The target is a ferredoxin from Acidobacteriota.

Target sequence: MPGAFRFAGVMALVRVAAAADLGADSVLEVLVGDTPYAICNVGGKITALYGICPHRGGPLGQGAIAGQNVLCPWHAWEWNCATGVNDMDPSKKVAVCDLKIEGGEILLSLPD

Starting binder sequence: NPPEEDDEELRLEELERILKRLERIIRRVRERIKAKGGGRRDLRILMRIYDRIKRKYERLKRAQ

All structures and binding effects described here were computed, and none was measured.

The first variant, D6V+R32L, was predicted to bind far worse than the starting design, which remained the baseline. Asp6, in the binder's first helix, had formed a salt bridge with target Arg56 and hydrogen bonds to Arg56 and His75. Valine lay against those residues and target Trp74, but its side chain offered neither a charge nor a hydrogen-bonding group. Binder Arg32 had only grazed the target, and leucine found no stable partner. The lost polar contacts are a plausible cause, although the edits were not separated.

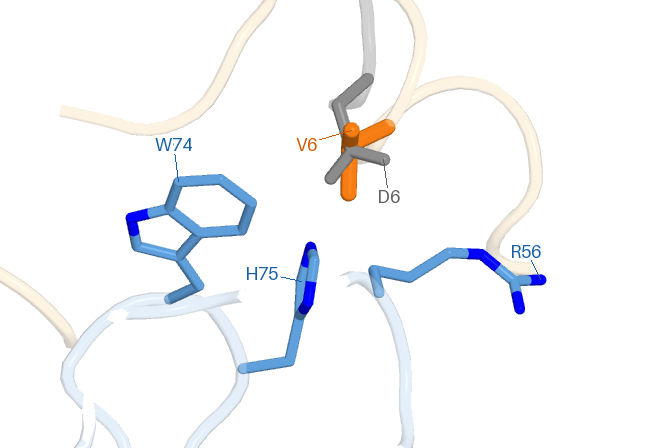
D6V beside target Arg56, Trp74 and His75, with the old side chain in gray, the new one in orange and target residues in blue. The close-ups each come from a single predicted structure, whose polar contacts are dashed; the text follows the consensus of the predictions, so the two can differ.

Predicted affinity was lower with D42V+I49Y, both in the binder's third helix, so the pair was dropped. Asp42 had hydrogen-bonded to the backbone of target Ile65, whereas valine only rested against target Ala64 and Ala66. Binder Ile49 had sat against target Pro73, but the bulkier tyrosine met His75 instead. The whole binder shifted, trading several old contacts for new ones, and either edit could have been responsible.

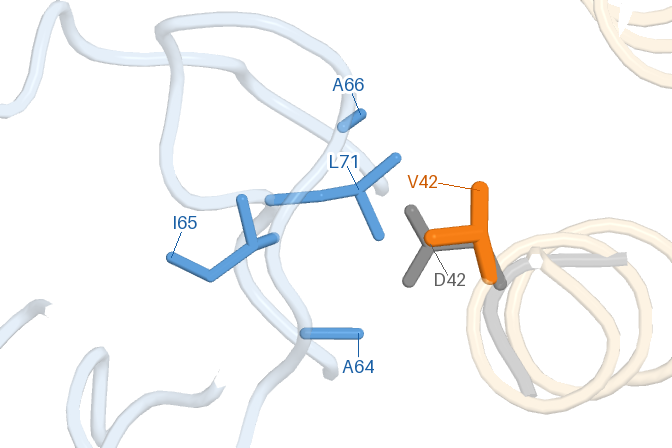
D42V near target Ala64, Ile65, Ala66 and Leu71, with the old binder laid onto the new pose.

P3L+L10E was predicted to be very harmful and was set aside. In the baseline, the binder's loop residues Pro3 and Leu10 lay against target Trp74 and His75, respectively. Trading a rigid proline for a flexible leucine, and a nonpolar side chain for a charged one, may have disturbed the packing against those rings. The variant could not be placed reliably, so its new contacts are unknown.

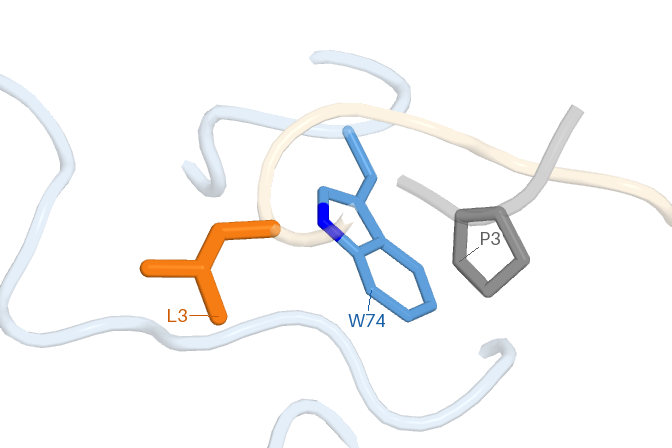
P3L and target Trp74, with the variant laid onto the earlier design's pose.

With E14A+L46I, the modelled interface deteriorated severely, and neither edit was kept. Binder Glu14 had only brushed target His55, while Leu46, in the third helix, nestled against target Ala64 and Leu71. Isoleucine branches closer to the backbone than leucine and might fit that nonpolar patch poorly. This is tentative, since two residues changed and no trustworthy binding arrangement emerged.

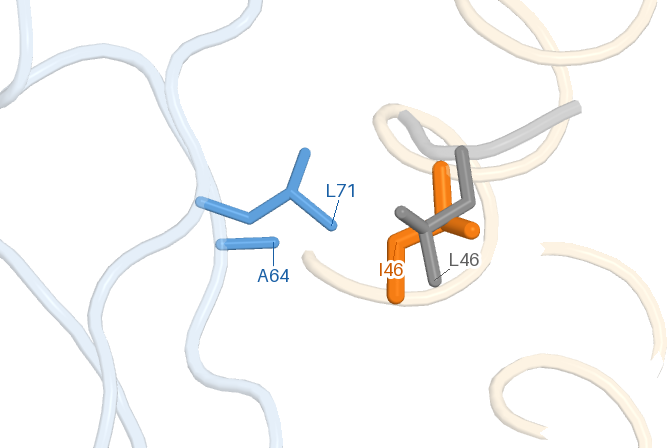
L46I with target Ala64 and Leu71.

R32Y+I53L was predicted to bind much more weakly, leaving the baseline unchanged. Binder Arg32 had been in marginal contact with target Asp25 and Ile65, and tyrosine engaged nothing consistently. At binder position 53, a faint contact with target Trp74 became one with Ala76. Elsewhere, binder Asp6 and Arg21 lost hydrogen bonds to the target's His75–Ala76 segment. The contacts at the edited positions do little to explain so large an effect.

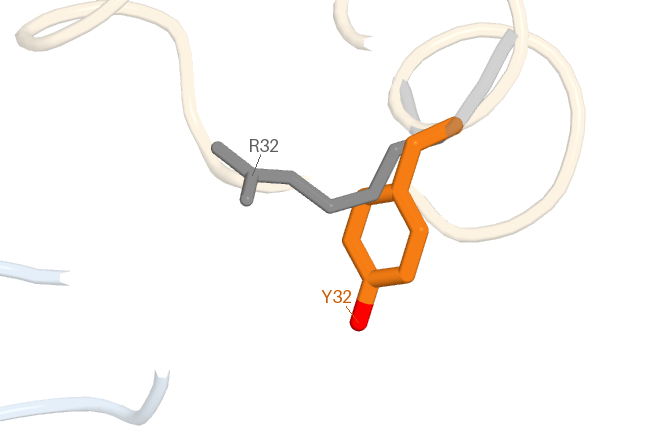
R32Y, with the old binder laid onto the new pose and no target residue close enough to draw.

I49V was predicted to bind better and became the baseline. Valine, one carbon smaller than isoleucine, kept the contact with target Pro73. Nearby, binder Arg52 gained packing against target Trp74, and binder Ile25 moved from target Leu71 to Ala66, though binder Arg21 lost its hydrogen bond to the target His75 backbone. A smaller nonpolar side chain may have let the third helix settle more comfortably against this loop.

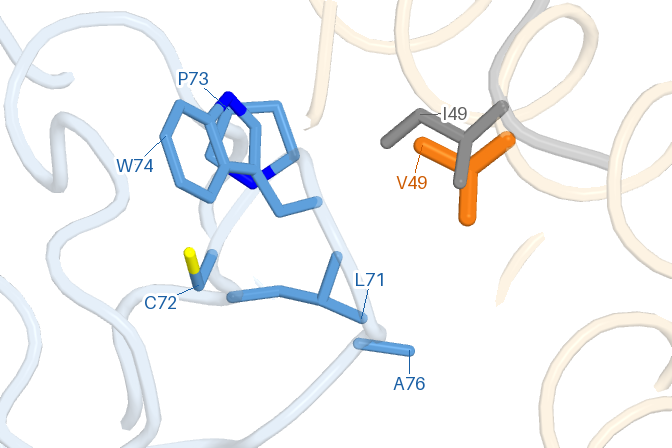
I49V among target Leu71, Cys72, Pro73, Trp74 and Ala76.

For P3V, predicted affinity was lower, and the edit was discarded. Binder Pro3 had rested against target Trp74, but valine made no lasting contact. Binder Pro2 also left that ring, and binder Asp6 lost its salt bridge with target Arg56. Proline restricts the backbone and packs well against aromatic rings, so it probably helped position the whole N-terminal segment.

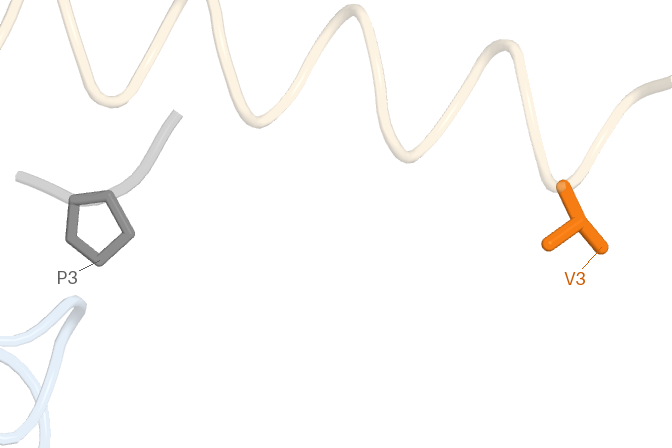
P3V, with the old binder laid onto the new pose and no target residue within drawing range.

I25L, in the binder's second helix, was predicted to bind much worse, so isoleucine stayed. Both side chains touched target Ala66, and the visible loss was at a distance, in the hydrogen bond from binder Asp42 to the target Ile65 backbone. Leucine's different branching may have nudged the helices, but the contacts do not account for the size of the drop.

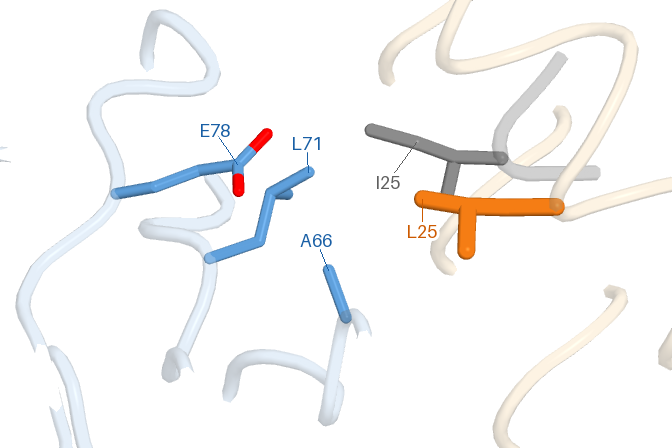
I25L near target Ala66, Leu71 and Glu78.

The modelled interface deteriorated sharply with D42I, which was not retained. Isoleucine still lay against target Ala64, but its side chain could not replace aspartate's hydrogen bond to the Ile65 backbone. Binder Asp6 also lost its polar contacts with target Arg56 and His75, and binder Ile25 left target Ala66. Together with the earlier valine variant, this suggested that the exposed backbone of this target strand prefers a polar partner.

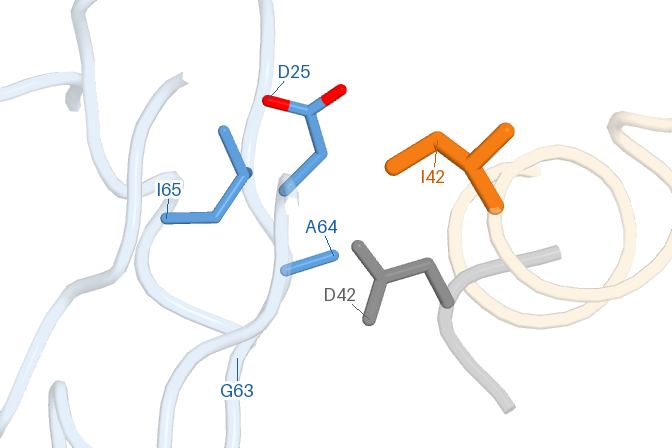
D42I beside target Asp25, Gly63, Ala64 and Ile65.

R21Q was predicted to bind more tightly and was carried forward. Arg21, in the binder's second helix, had hydrogen-bonded to the backbone of target Ala76 and formed a salt bridge with target Glu78. Glutamine kept the backbone bond and reached Glu78 through a neutral hydrogen bond. The charge was evidently dispensable, and the shorter amide may have spanned the two partners more easily.

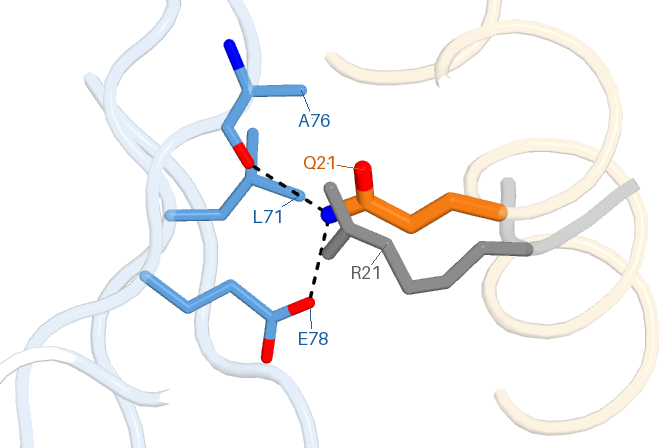
R21Q with target Leu71, Ala76 and Glu78.

P2L+E8Y was predicted to be harmless but no real help, so the baseline stood. Leucine gave up binder Pro2's contact with target Trp74. Binder Glu8 had had no regular partner, while tyrosine spread its ring against target His55, Arg56 and His75. Binder Arg32 gained a salt bridge with target Asp25, and binder Asp6 lost its hydrogen bond to target His75. The gains and losses may have cancelled.

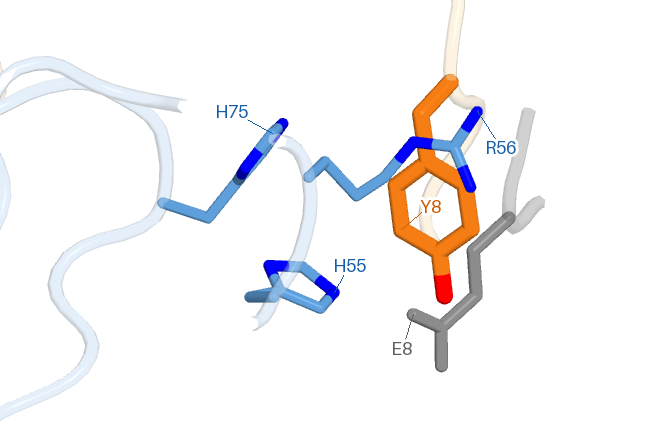
E8Y near target His55, Arg56 and His75, with the old binder laid onto the new pose.

Predicted affinity was far lower for L22M, and it went no further. Leu22, in the binder's second helix, had sat against target Ala76, whereas methionine only skimmed Ala76 and Leu71. Neighbouring binder Gln21 lost its hydrogen bond to the target Ala76 backbone, and binder Asp6 lost its packing against target Arg56. A flexible, unbranched side chain seemed a poor substitute for leucine's compact shape.

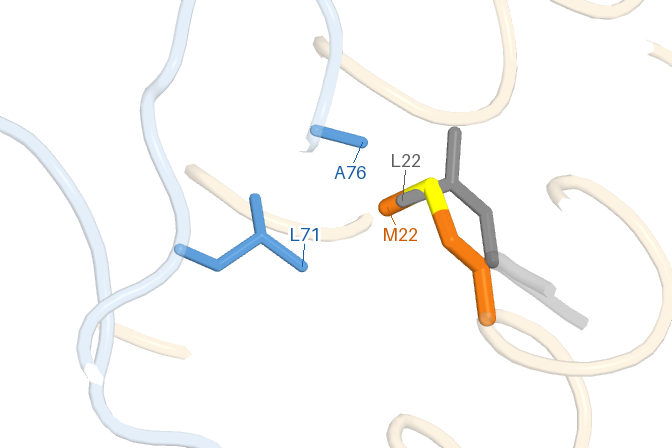
L22M next to target Leu71 and Ala76.

I18V was predicted to bind more weakly and was left out. Binder Ile18 had lightly touched target His75 and Ala76, and the shorter valine reached only Ala76. Binder Gln21 again lost its backbone hydrogen bond, although binder Arg32 gained a salt bridge with target Asp25. Despite its slight contact, isoleucine may have helped hold the second helix in place.

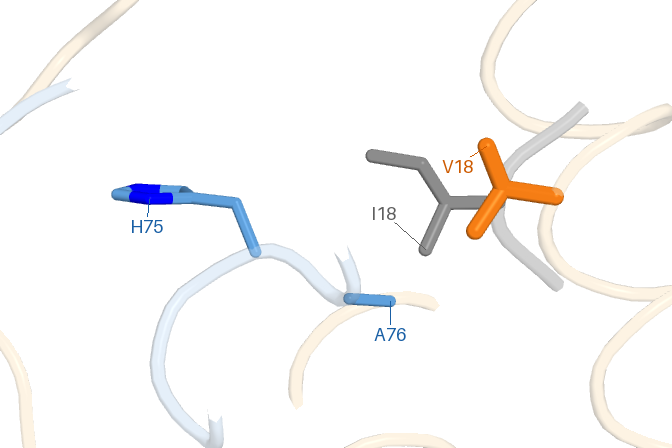
I18V next to target His75 and Ala76.

With D42S+I45V, the modelled interface improved, and the pair joined the baseline. Binder Ser42 kept the contact with target Ala64 and the hydrogen bond to the Ile65 backbone, and added one to the Asp25 backbone. Binder Val45 touched target Ala64 as well as Gly63, which isoleucine had already reached.

Binder Arg41 lost its hydrogen bond to target Gly63, but binder Gly39 formed a backbone bond with target Ala24, binder Arg32 paired with target Asp25, and binder Leu22 met target Leu71. Smaller side chains, and the removal of a negative charge near target Asp25, may have allowed a closer approach. Neither edit was tested alone, so they share the credit.

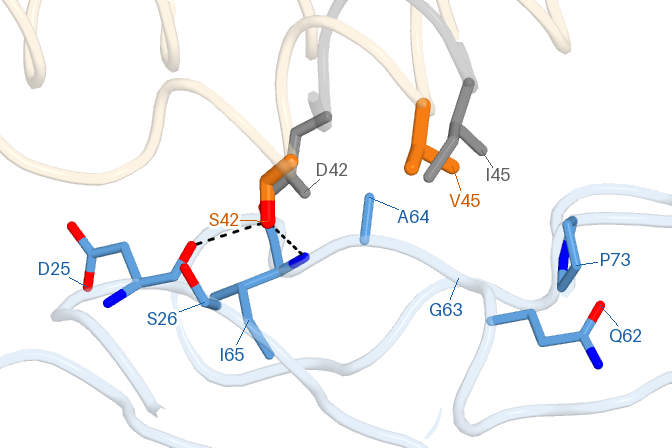
D42S+I45V among target Asp25, Ser26, Gln62, Gly63, Ala64, Ile65 and Pro73.

I18V+V45Y was predicted to bind far worse and was not adopted. Binder Val45 had fitted against target Gly63 and Ala64, where a tyrosine ring may have been too bulky. However, I18V had already been unfavorable in an earlier baseline, and this variant had no dependable placement, so the effect of tyrosine itself is uncertain.

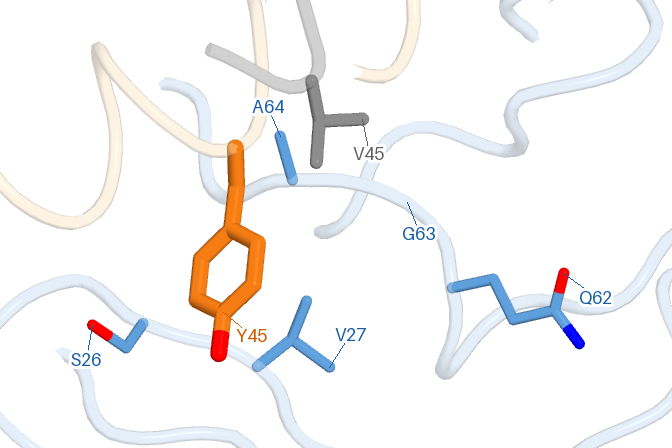
V45Y near target Ser26, Val27, Gln62, Gly63 and Ala64.

L22Q was predicted to be strongly harmful, and leucine was retained. Binder Leu22 had been resting against target Leu71, while polar glutamine made only a glancing contact with Ala76. As with methionine, binder Gln21 lost its hydrogen bond to the target Ala76 backbone. Since both polar and nonpolar replacements fared badly, leucine's shape probably mattered as well as its hydrophobicity.

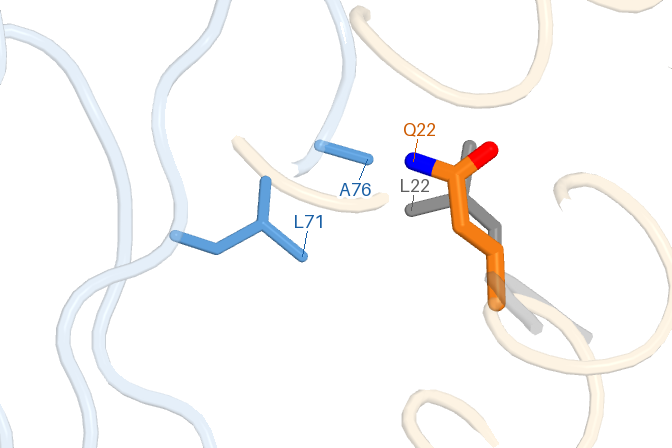
L22Q next to target Leu71 and Ala76.

The best design overall carried R21Q+D42S+I45V+I49V. It was predicted to bind far better than the starting design, with a confidently modelled interface.

Final binder sequence: NPPEEDDEELRLEELERILKQLERIIRRVRERIKAKGGGRRSLRVLMRVYDRIKRKYERLKRAQ

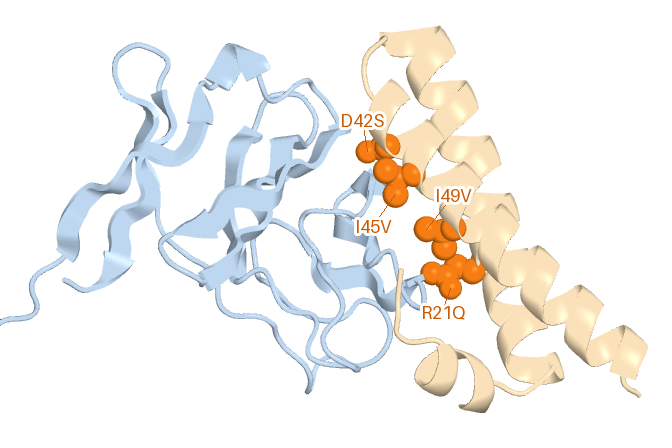
The final complex, with the target in pale blue, the binder in pale orange and side chains that differ from the start as orange spheres.

The predictions favored compact nonpolar side chains over target Gly63, Ala64, Ala66, Leu71 and Pro73, supplied by binder Leu22, Ile25, Val45, Leu46 and Val49, with Ile18 at the margin. Around these, they favored hydrogen-bonding groups: Gln21 for the target Ala76 backbone and Glu78, and Ser42 for the target Asp25 and Ile65 backbone. Every improved design also kept binder Pro3 and Arg52 at target Trp74, Leu10 by target His75, acidic Asp6 and Glu9 by target Arg56, and Arg32, which ended up paired with target Asp25.

The predictions argued against a nonpolar residue at binder position 42, the loss of Pro3, and even conservative swaps at 18, 22 and 25. Tyrosine at 45 or 49 also looked unfavorable, though each was tried only alongside another edit.